Researcher: The target is V-type ATP synthase subunit F from Candidatus Heimdallarchaeota archaeon LC_3.

Target sequence: MRITAVADEQTCTWLKMSGIGQVHPINDPSEAGDILKQLAKDIDLAIVLITPEVAKANSRIVQANLAKKDVFPIMLELPIGETSSGLQDLISSALGIEFEL

Starting binder: HSFPEMLVILGQELAQGIIINYMQMKKKGLRSEKNIRNFKEAAEEAIRIQSRLIRNVEKLGTPEARKAVRQLKKIKAASKAAFEIGYKDLAA

This is the structural model for those sequences.
Amino acid sequence: MRITAVADEQTCTWLKMSGIGQVHPINDPSEAGDILKQLAKDIDLAIVLITPEVAKANSRIVQANLAKKDVFPIMLELPIGETSSGLQDLISSALGIEFEL
Amino acid sequence: HSFPEMLVILGQELAQGIIINYMQMKKKGLRSEKNIRNFKEAAEEAIRIQSRLIRNVEKLGTPEARKAVRQLKKIKAASKAAFEIGYKDLAA
Repeated sequence: MRITAVADEQTCTWLKMSGIGQVHPINDPSEAGDILKQLAKDIDLAIVLITPEVAKANSRIVQANLAKKDVFPIMLELPIGETSSGLQDLISSALGIEFEL
Repeated sequence: HSFPEMLVILGQELAQGIIINYMQMKKKGLRSEKNIRNFKEAAEEAIRIQSRLIRNVEKLGTPEARKAVRQLKKIKAASKAAFEIGYKDLAA
């Protein structure tokens, strides 16, 4: 299964350099609707990384994808500019283990 | 954010992706052989990218890069643990 992204060109460039094999650069977050709908139907995708701006501009599509029967792909917001502590909490609550990060 | 910090953020998101996939599969009752295979392949791809992030940051050689490598190694270990726990639970 593949991991892809929908983001501005600069974000897509460093994601591709980081090992994301396929990226979808967009100029205007409000124009991402069609590609997001297309990616939501791709049975070989595991994760679609999106920027906060893309998520905000397409919240209906993102919520519809979360509510569907299948899990894959998930649309996952990349919090550029913030360090997330959410992983520690998620490990503890979802997995029932204590894992020190 | 520096380049090493951005790669740590990406590594964190990939780990969260594995855990969210597991949580959603568990919530939706998706335990078919195909769904479990998809979970395994998704986790392997995420961990493969995390391993590449570690190699890329190691090349920088700075104190900041060494800190990021330590963080990414912990994140990768968390991803493997999440995969093992989730795979075992879903396949039970």

Modeller: Every structure and binding outcome here is computed, not measured.

Researcher: In the binder's first helix, I20 rests against target I74. With I20T, does the predicted hold change?

Modeller: Not really, so the starting design stays. The smaller threonine makes no steady target contact, suggesting that this packing is dispensable.

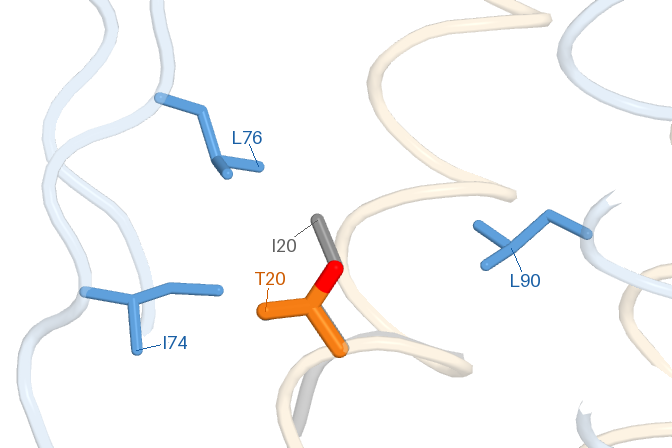
I20T near target I74, L76 and L90, with the old side chain gray, the new one orange and target residues blue. Only one of the repeated predictions is pictured each time, with dashes for its possible hydrogen bonds; the discussion ignores those that don't recur across predictions.

Researcher: Further along that helix, Q24 touches target V71. Does Q24W improve, impair or maintain binding?

Modeller: It is predicted to impair it badly and is dropped. Tryptophan reaches target L66 as well as V71, but binder L30 loses target D70. The bulky ring may displace the neighbouring loop.

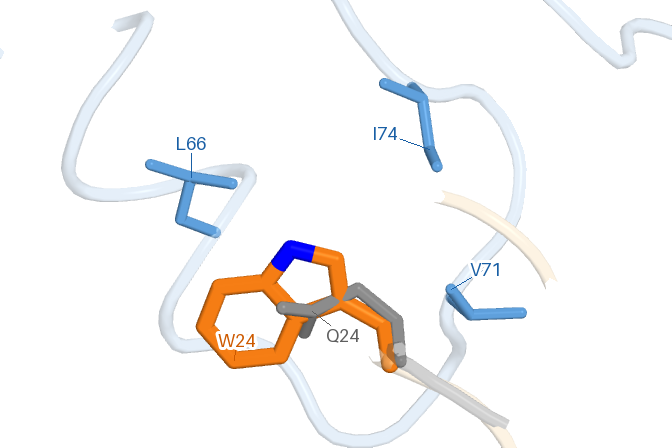
Q24W near target L66, V71 and I74.

Researcher: Binder L10, also in helix 1, lies against target W14 and L15. Does L10P outperform the best design so far?

Modeller: No, they perform alike in the predictions, and leucine stays. Proline keeps those contacts and adds target S18, while binder Q12 and N56 gain backbone hydrogen bonds. These may offset proline's usual cost to a helix.

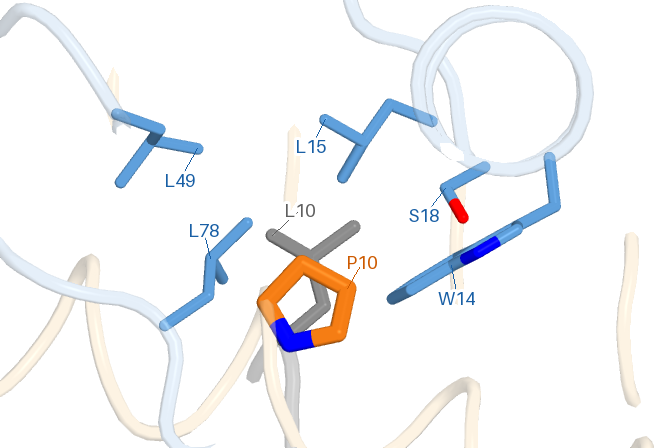
L10P near target W14, L15 and S18.

Researcher: Nearby, binder L7 sits against target S18. Does L7Q weaken binding?

Modeller: No, it is predicted to strengthen it, and Q7 is carried forward. Glutamine hydrogen-bonds to S18, probably suiting that hydroxyl better than leucine does. Binder N56 also bonds to the S18 backbone and L10 reaches target I20, though binder H1 leaves target G81.

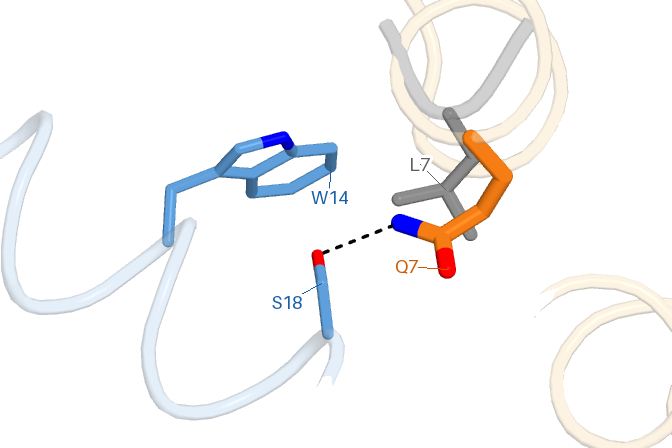
L7Q near target W14 and S18.

Researcher: Q12 in helix 1 only grazes target S84 and L87. Would Q12K be an improvement?

Modeller: No, a predicted setback, so it is discarded. Lysine grazes the same residues, while binder I9 loses target P79, and binder K74 and A77 lose the target's tail. The local contacts don't explain why.

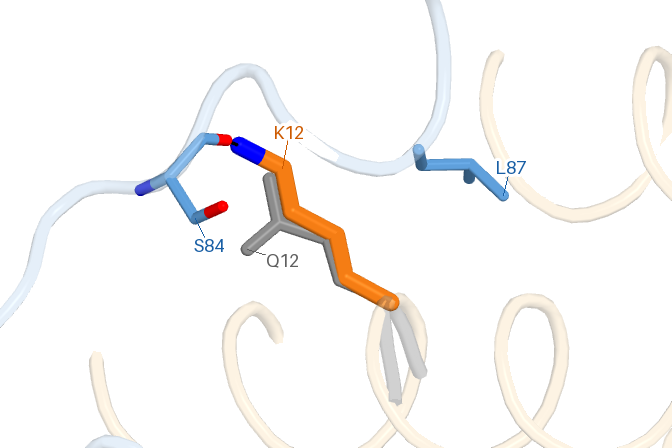
Q12K near target S84 and L87.

Researcher: Next is Q7H+E13W+Q16R, all in helix 1. Q7 bonds to target S18, E13 touches target L78 and P79, and Q16 meets target L87 and L90, bonding to the L87 backbone. Does the hold change?

Modeller: Yes, the modelled hold loosens, and none is kept. Tryptophan spreads over target L49, I50 and L76 through P79, and arginine forms a salt bridge with target E82. But the hydrogen bonds from positions 7 and 16 to S18 and L87 disappear. Those losses may outweigh the gains, though no single mutation can be blamed.

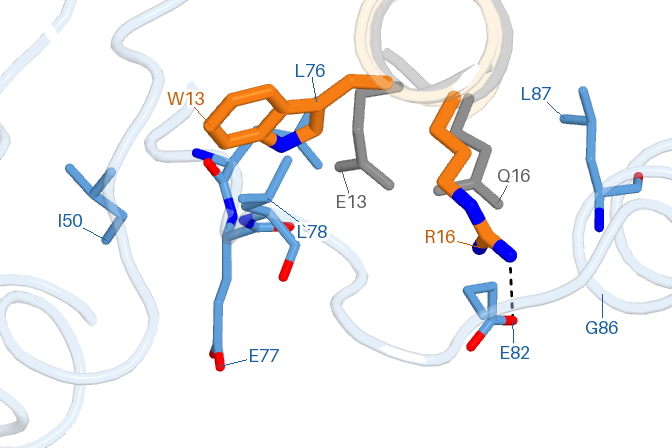
E13W+Q16R near target I50, L76, E77, L78, E82 and L87.

Researcher: Binder I20 now touches target I74 and L90. What is the estimate for I20K?

Modeller: Binding is predicted to hold level, so isoleucine remains. Lysine keeps L90, probably through its hydrocarbon stem, and gives up I74. As with threonine, that contact seems optional.

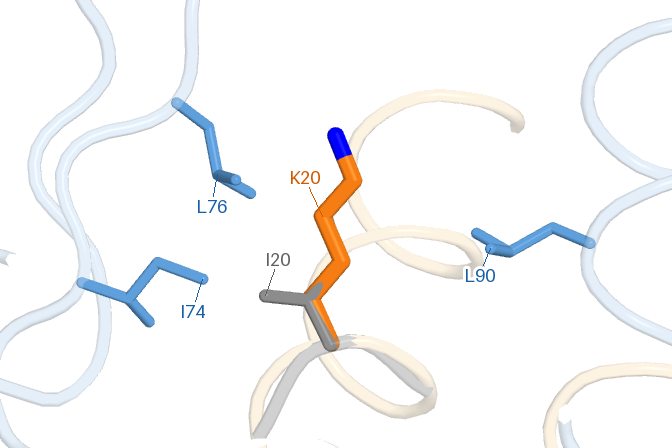
I20K near target I74, L76 and L90.

Researcher: In the binder's second helix, A46 brushes target I3. Does A46V outperform the best design so far?

Modeller: No, it underperforms in the predictions and is set aside. Valine merely brushes target I3 and I47, while binder K28, L30 and E41 lose contacts. Its branched side chain may nudge the helices out of position.

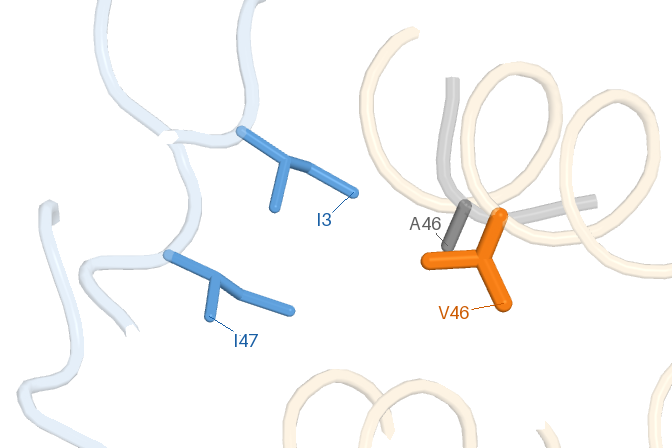
A46V near target I3 and I47.

Researcher: Consider Q7W+K28R+I85E. Binder Q7 bonds to target S18, K28 to the backbone of target L66, K68 and D70, and I85, in helix 3, lies against target L95 and I97. Is binding weaker?

Modeller: Yes, predicted binding is far weaker, and all are dropped. Tryptophan still bonds to S18 and adds target W14, arginine bonds to the K68 and K69 backbone, and glutamate has no stable contact. A charge facing a hydrophobic patch is a plausible cause, but it isn't isolated.

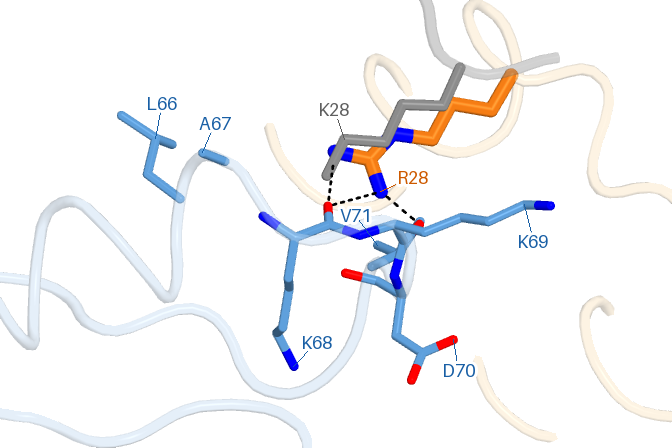
K28R near target L66, K68, K69 and D70.

Researcher: Binder Q16 meets target L87 and L90, Q24 touches target V71, and loop residue L30 touches target D70. Would Q16T+Q24N+L30F be a step up?

Modeller: No, a step back in the predictions, so none stays. Phenylalanine covers target K69, D70 and V71, but threonine retains only L90 and asparagine just skims target I74. The shorter side chains may lack reach, though the effects can't be separated.

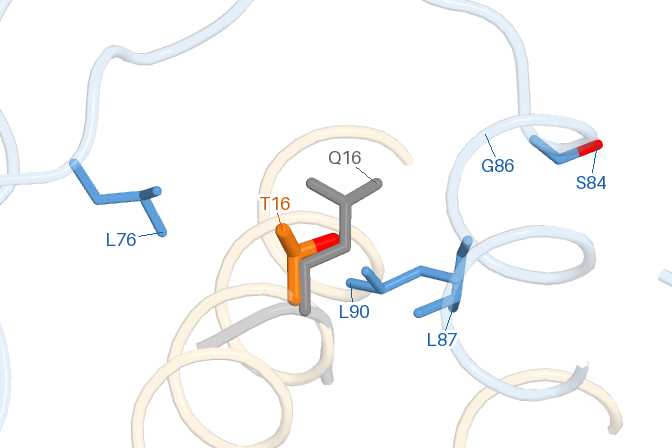
Q16T near target L87 and L90.

Researcher: In helix 1, E13 touches target L78 and P79, I19 touches target L90, I91 and L95, and N21 touches target V71, F72 and I74. Does E13A+I19V+N21L change the hold?

Modeller: Yes, it is predicted to hold better, and all three are carried forward. Alanine makes only glancing contact, valine keeps L90, and leucine nestles against target I47, F72 and I74. Replacing a polar amide in that hydrophobic patch plausibly helps, but this round can't assign credit.

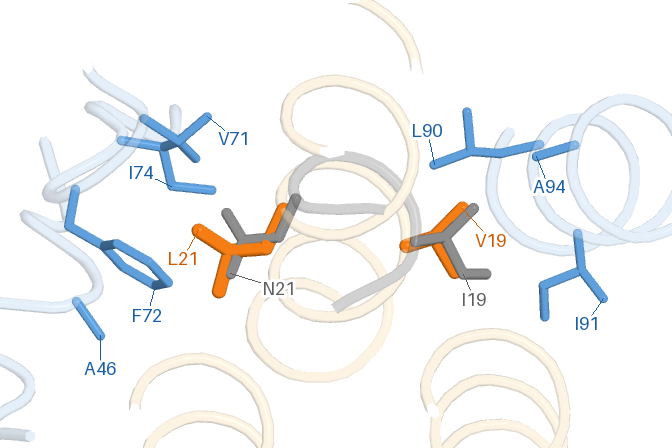
N21L+I19V near target V71, F72, I74, L90 and I91.

Researcher: Binder A15 touches target L87, L21 occupies that patch, and K74, in helix 3, touches target L101. How does A15V+L21M+K74E fare?

Modeller: It likely maintains binding by the predictions, and isn't adopted. Valine keeps L87, methionine trades I47 for V71, and glutamate only skims the target's tail. Position 21 may accept either hydrophobic side chain, unless the effects cancel.

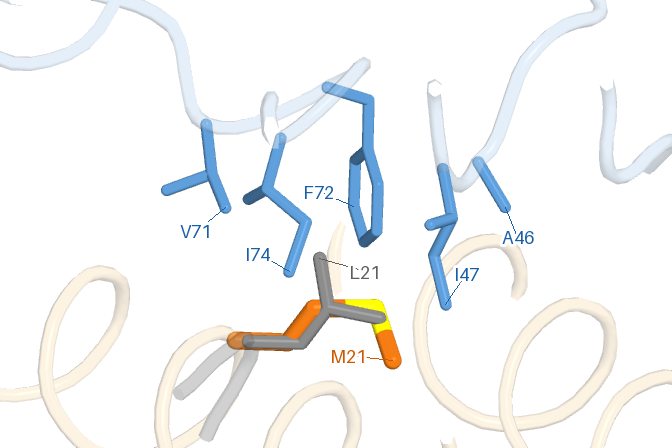
L21M near target I47, V71, F72 and I74.

Researcher: Binder M6 touches target W14, Q12 grazes target P79, S84 and L87, and K28 bonds to the target's 66–70 backbone. Does M6Q+Q12L+K28R outperform the best design so far?

Modeller: No, the predictions are comparable, so nothing changes. Glutamine keeps W14, leucine contacts target S84, L87 and L101, and arginine preserves the backbone bonds, adding target K69 and V71. Either positive side chain seems able to serve that loop, so K28R is less likely to explain the earlier large drop.

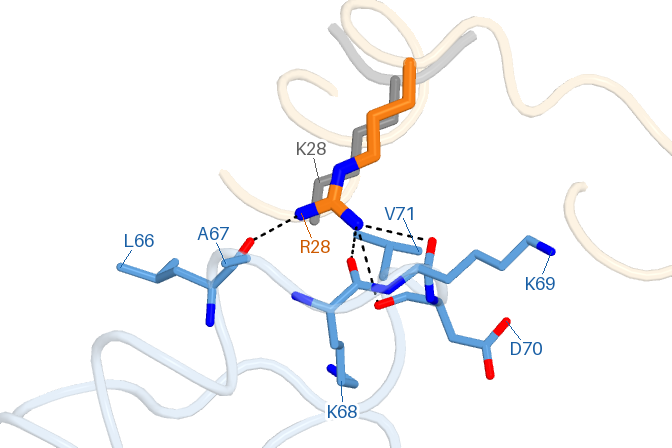
K28R near target L66, K68, K69, D70 and V71.

Researcher: G17 in helix 1 lightly touches target I47, I74 and L76. Binder I20 meets target I74 and L90, and L30 meets target D70 and V71. Does G17V+I20F+L30W weaken binding?

Modeller: Yes, severely in the predictions, and it is discarded. Valine presses on I47 and L76, phenylalanine on I74 and L76, and tryptophan adds target K69. Yet binder L14, Q16 and M25 lose contacts. The combined bulk may prop helix 1 away from the target.

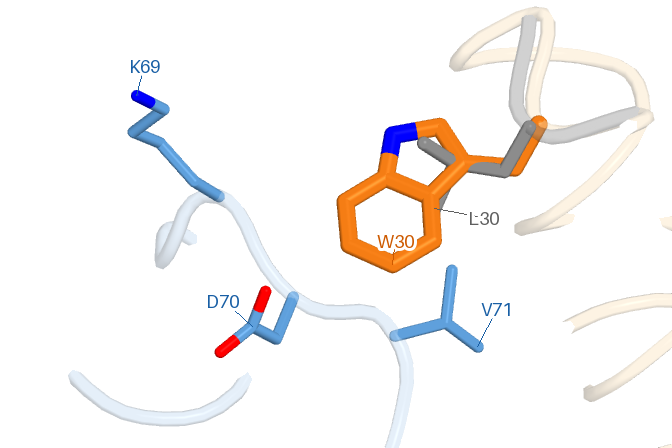
L30W near target K69, D70 and V71.

Researcher: Binder K74 rests on target L101. Would K74R be an improvement?

Modeller: No, a lateral move in predicted binding, so lysine stays. Arginine also rests on L101, and its similar charge and long stem probably do the same job.

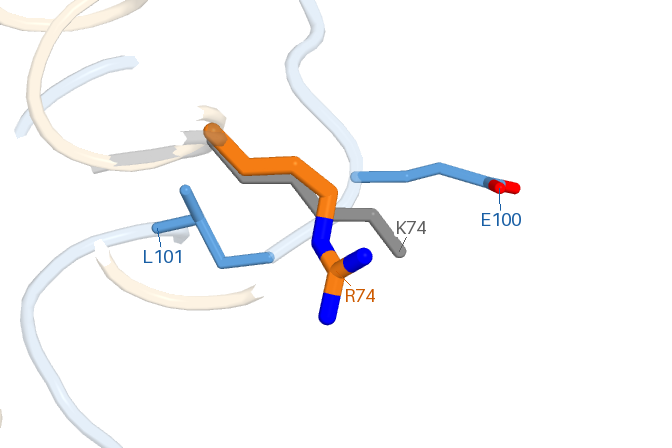
K74R near target E100 and L101.

Researcher: Binder A13 skims target L49, L76, L78 and P79. Does reverting it with A13E alter the hold?

Modeller: Not really, the modelled hold is about the same, and alanine stays. Glutamate lies against L76 and L78. This suggests that the earlier gain comes from I19V, N21L or both.

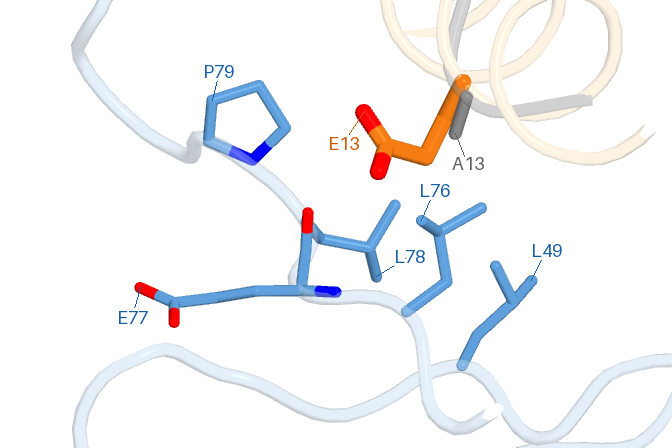
A13E near target L49, L76, L78 and P79.

Researcher: In helix 2, E45 touches target I3. Does E45D improve, impair or maintain binding?

Modeller: It is predicted to maintain it and isn't kept. The shorter aspartate leaves I3 and just brushes target M1. Binder I49 and N56 lose contacts while I9 and Q12 gain some, perhaps balancing out.

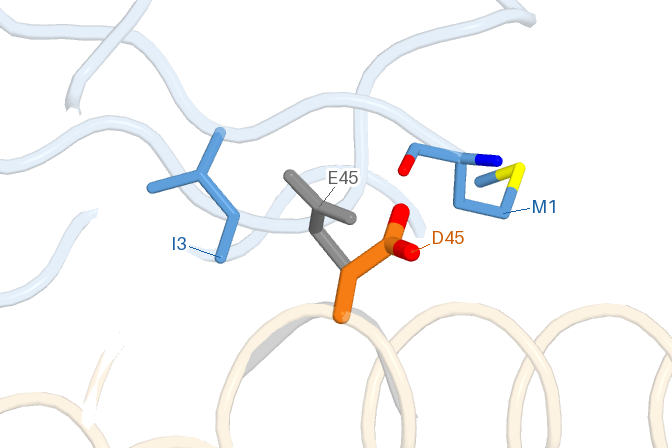
E45D near target M1 and I3.

Researcher: Which design comes out best, and what does this target want?

Modeller: The best carries L7Q+E13A+I19V+N21L. Its predicted binding is far better than the starting design's, with a confidently modelled interface.

Final binder: HSFPEMQVILGQALAQGIVILYMQMKKKGLRSEKNIRNFKEAAEEAIRIQSRLIRNVEKLGTPEARKAVRQLKKIKAASKAAFEIGYKDLAA

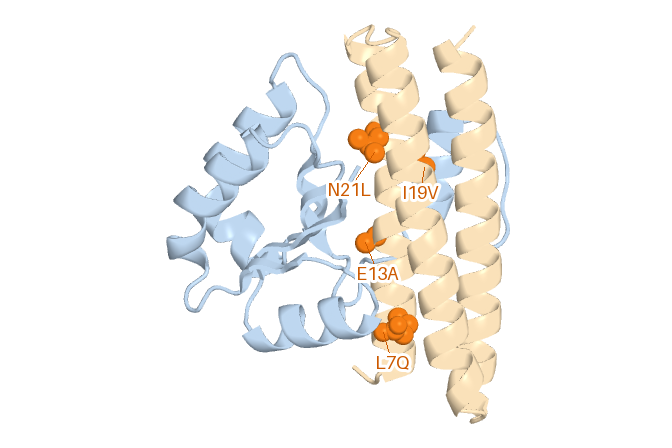
The final complex, with the target pale blue, the binder pale orange and side chains that differ from the start as orange spheres.

The predictions favor a largely hydrophobic helix 1 with well-placed polar anchors. Binder position 21 appears to suit leucine or methionine against target F72 and I74, while V19, Y22 and M23 cover target L90, A94 and L95. Helix 2 lies along target M1, I3 and S18, and helix 3 holds the target's tail, with hydrophobic I85 against L95 and I97.

For anchors, they favor glutamine at binder position 7 facing target S18, and lysine or arginine at 28 facing the 66–70 backbone. Keeping Q16 also looks prudent. Positions 13, 20, 45 and 74 tolerate some substitution.

They disfavor tryptophan at 24, valine at 46 and lysine at 12. Glutamate at 85 and added bulk at 17, 20 and 30 are suspect, though seen only in combinations. Against this target, a larger side chain that touches more often comes with lost contacts elsewhere and no better predicted binding.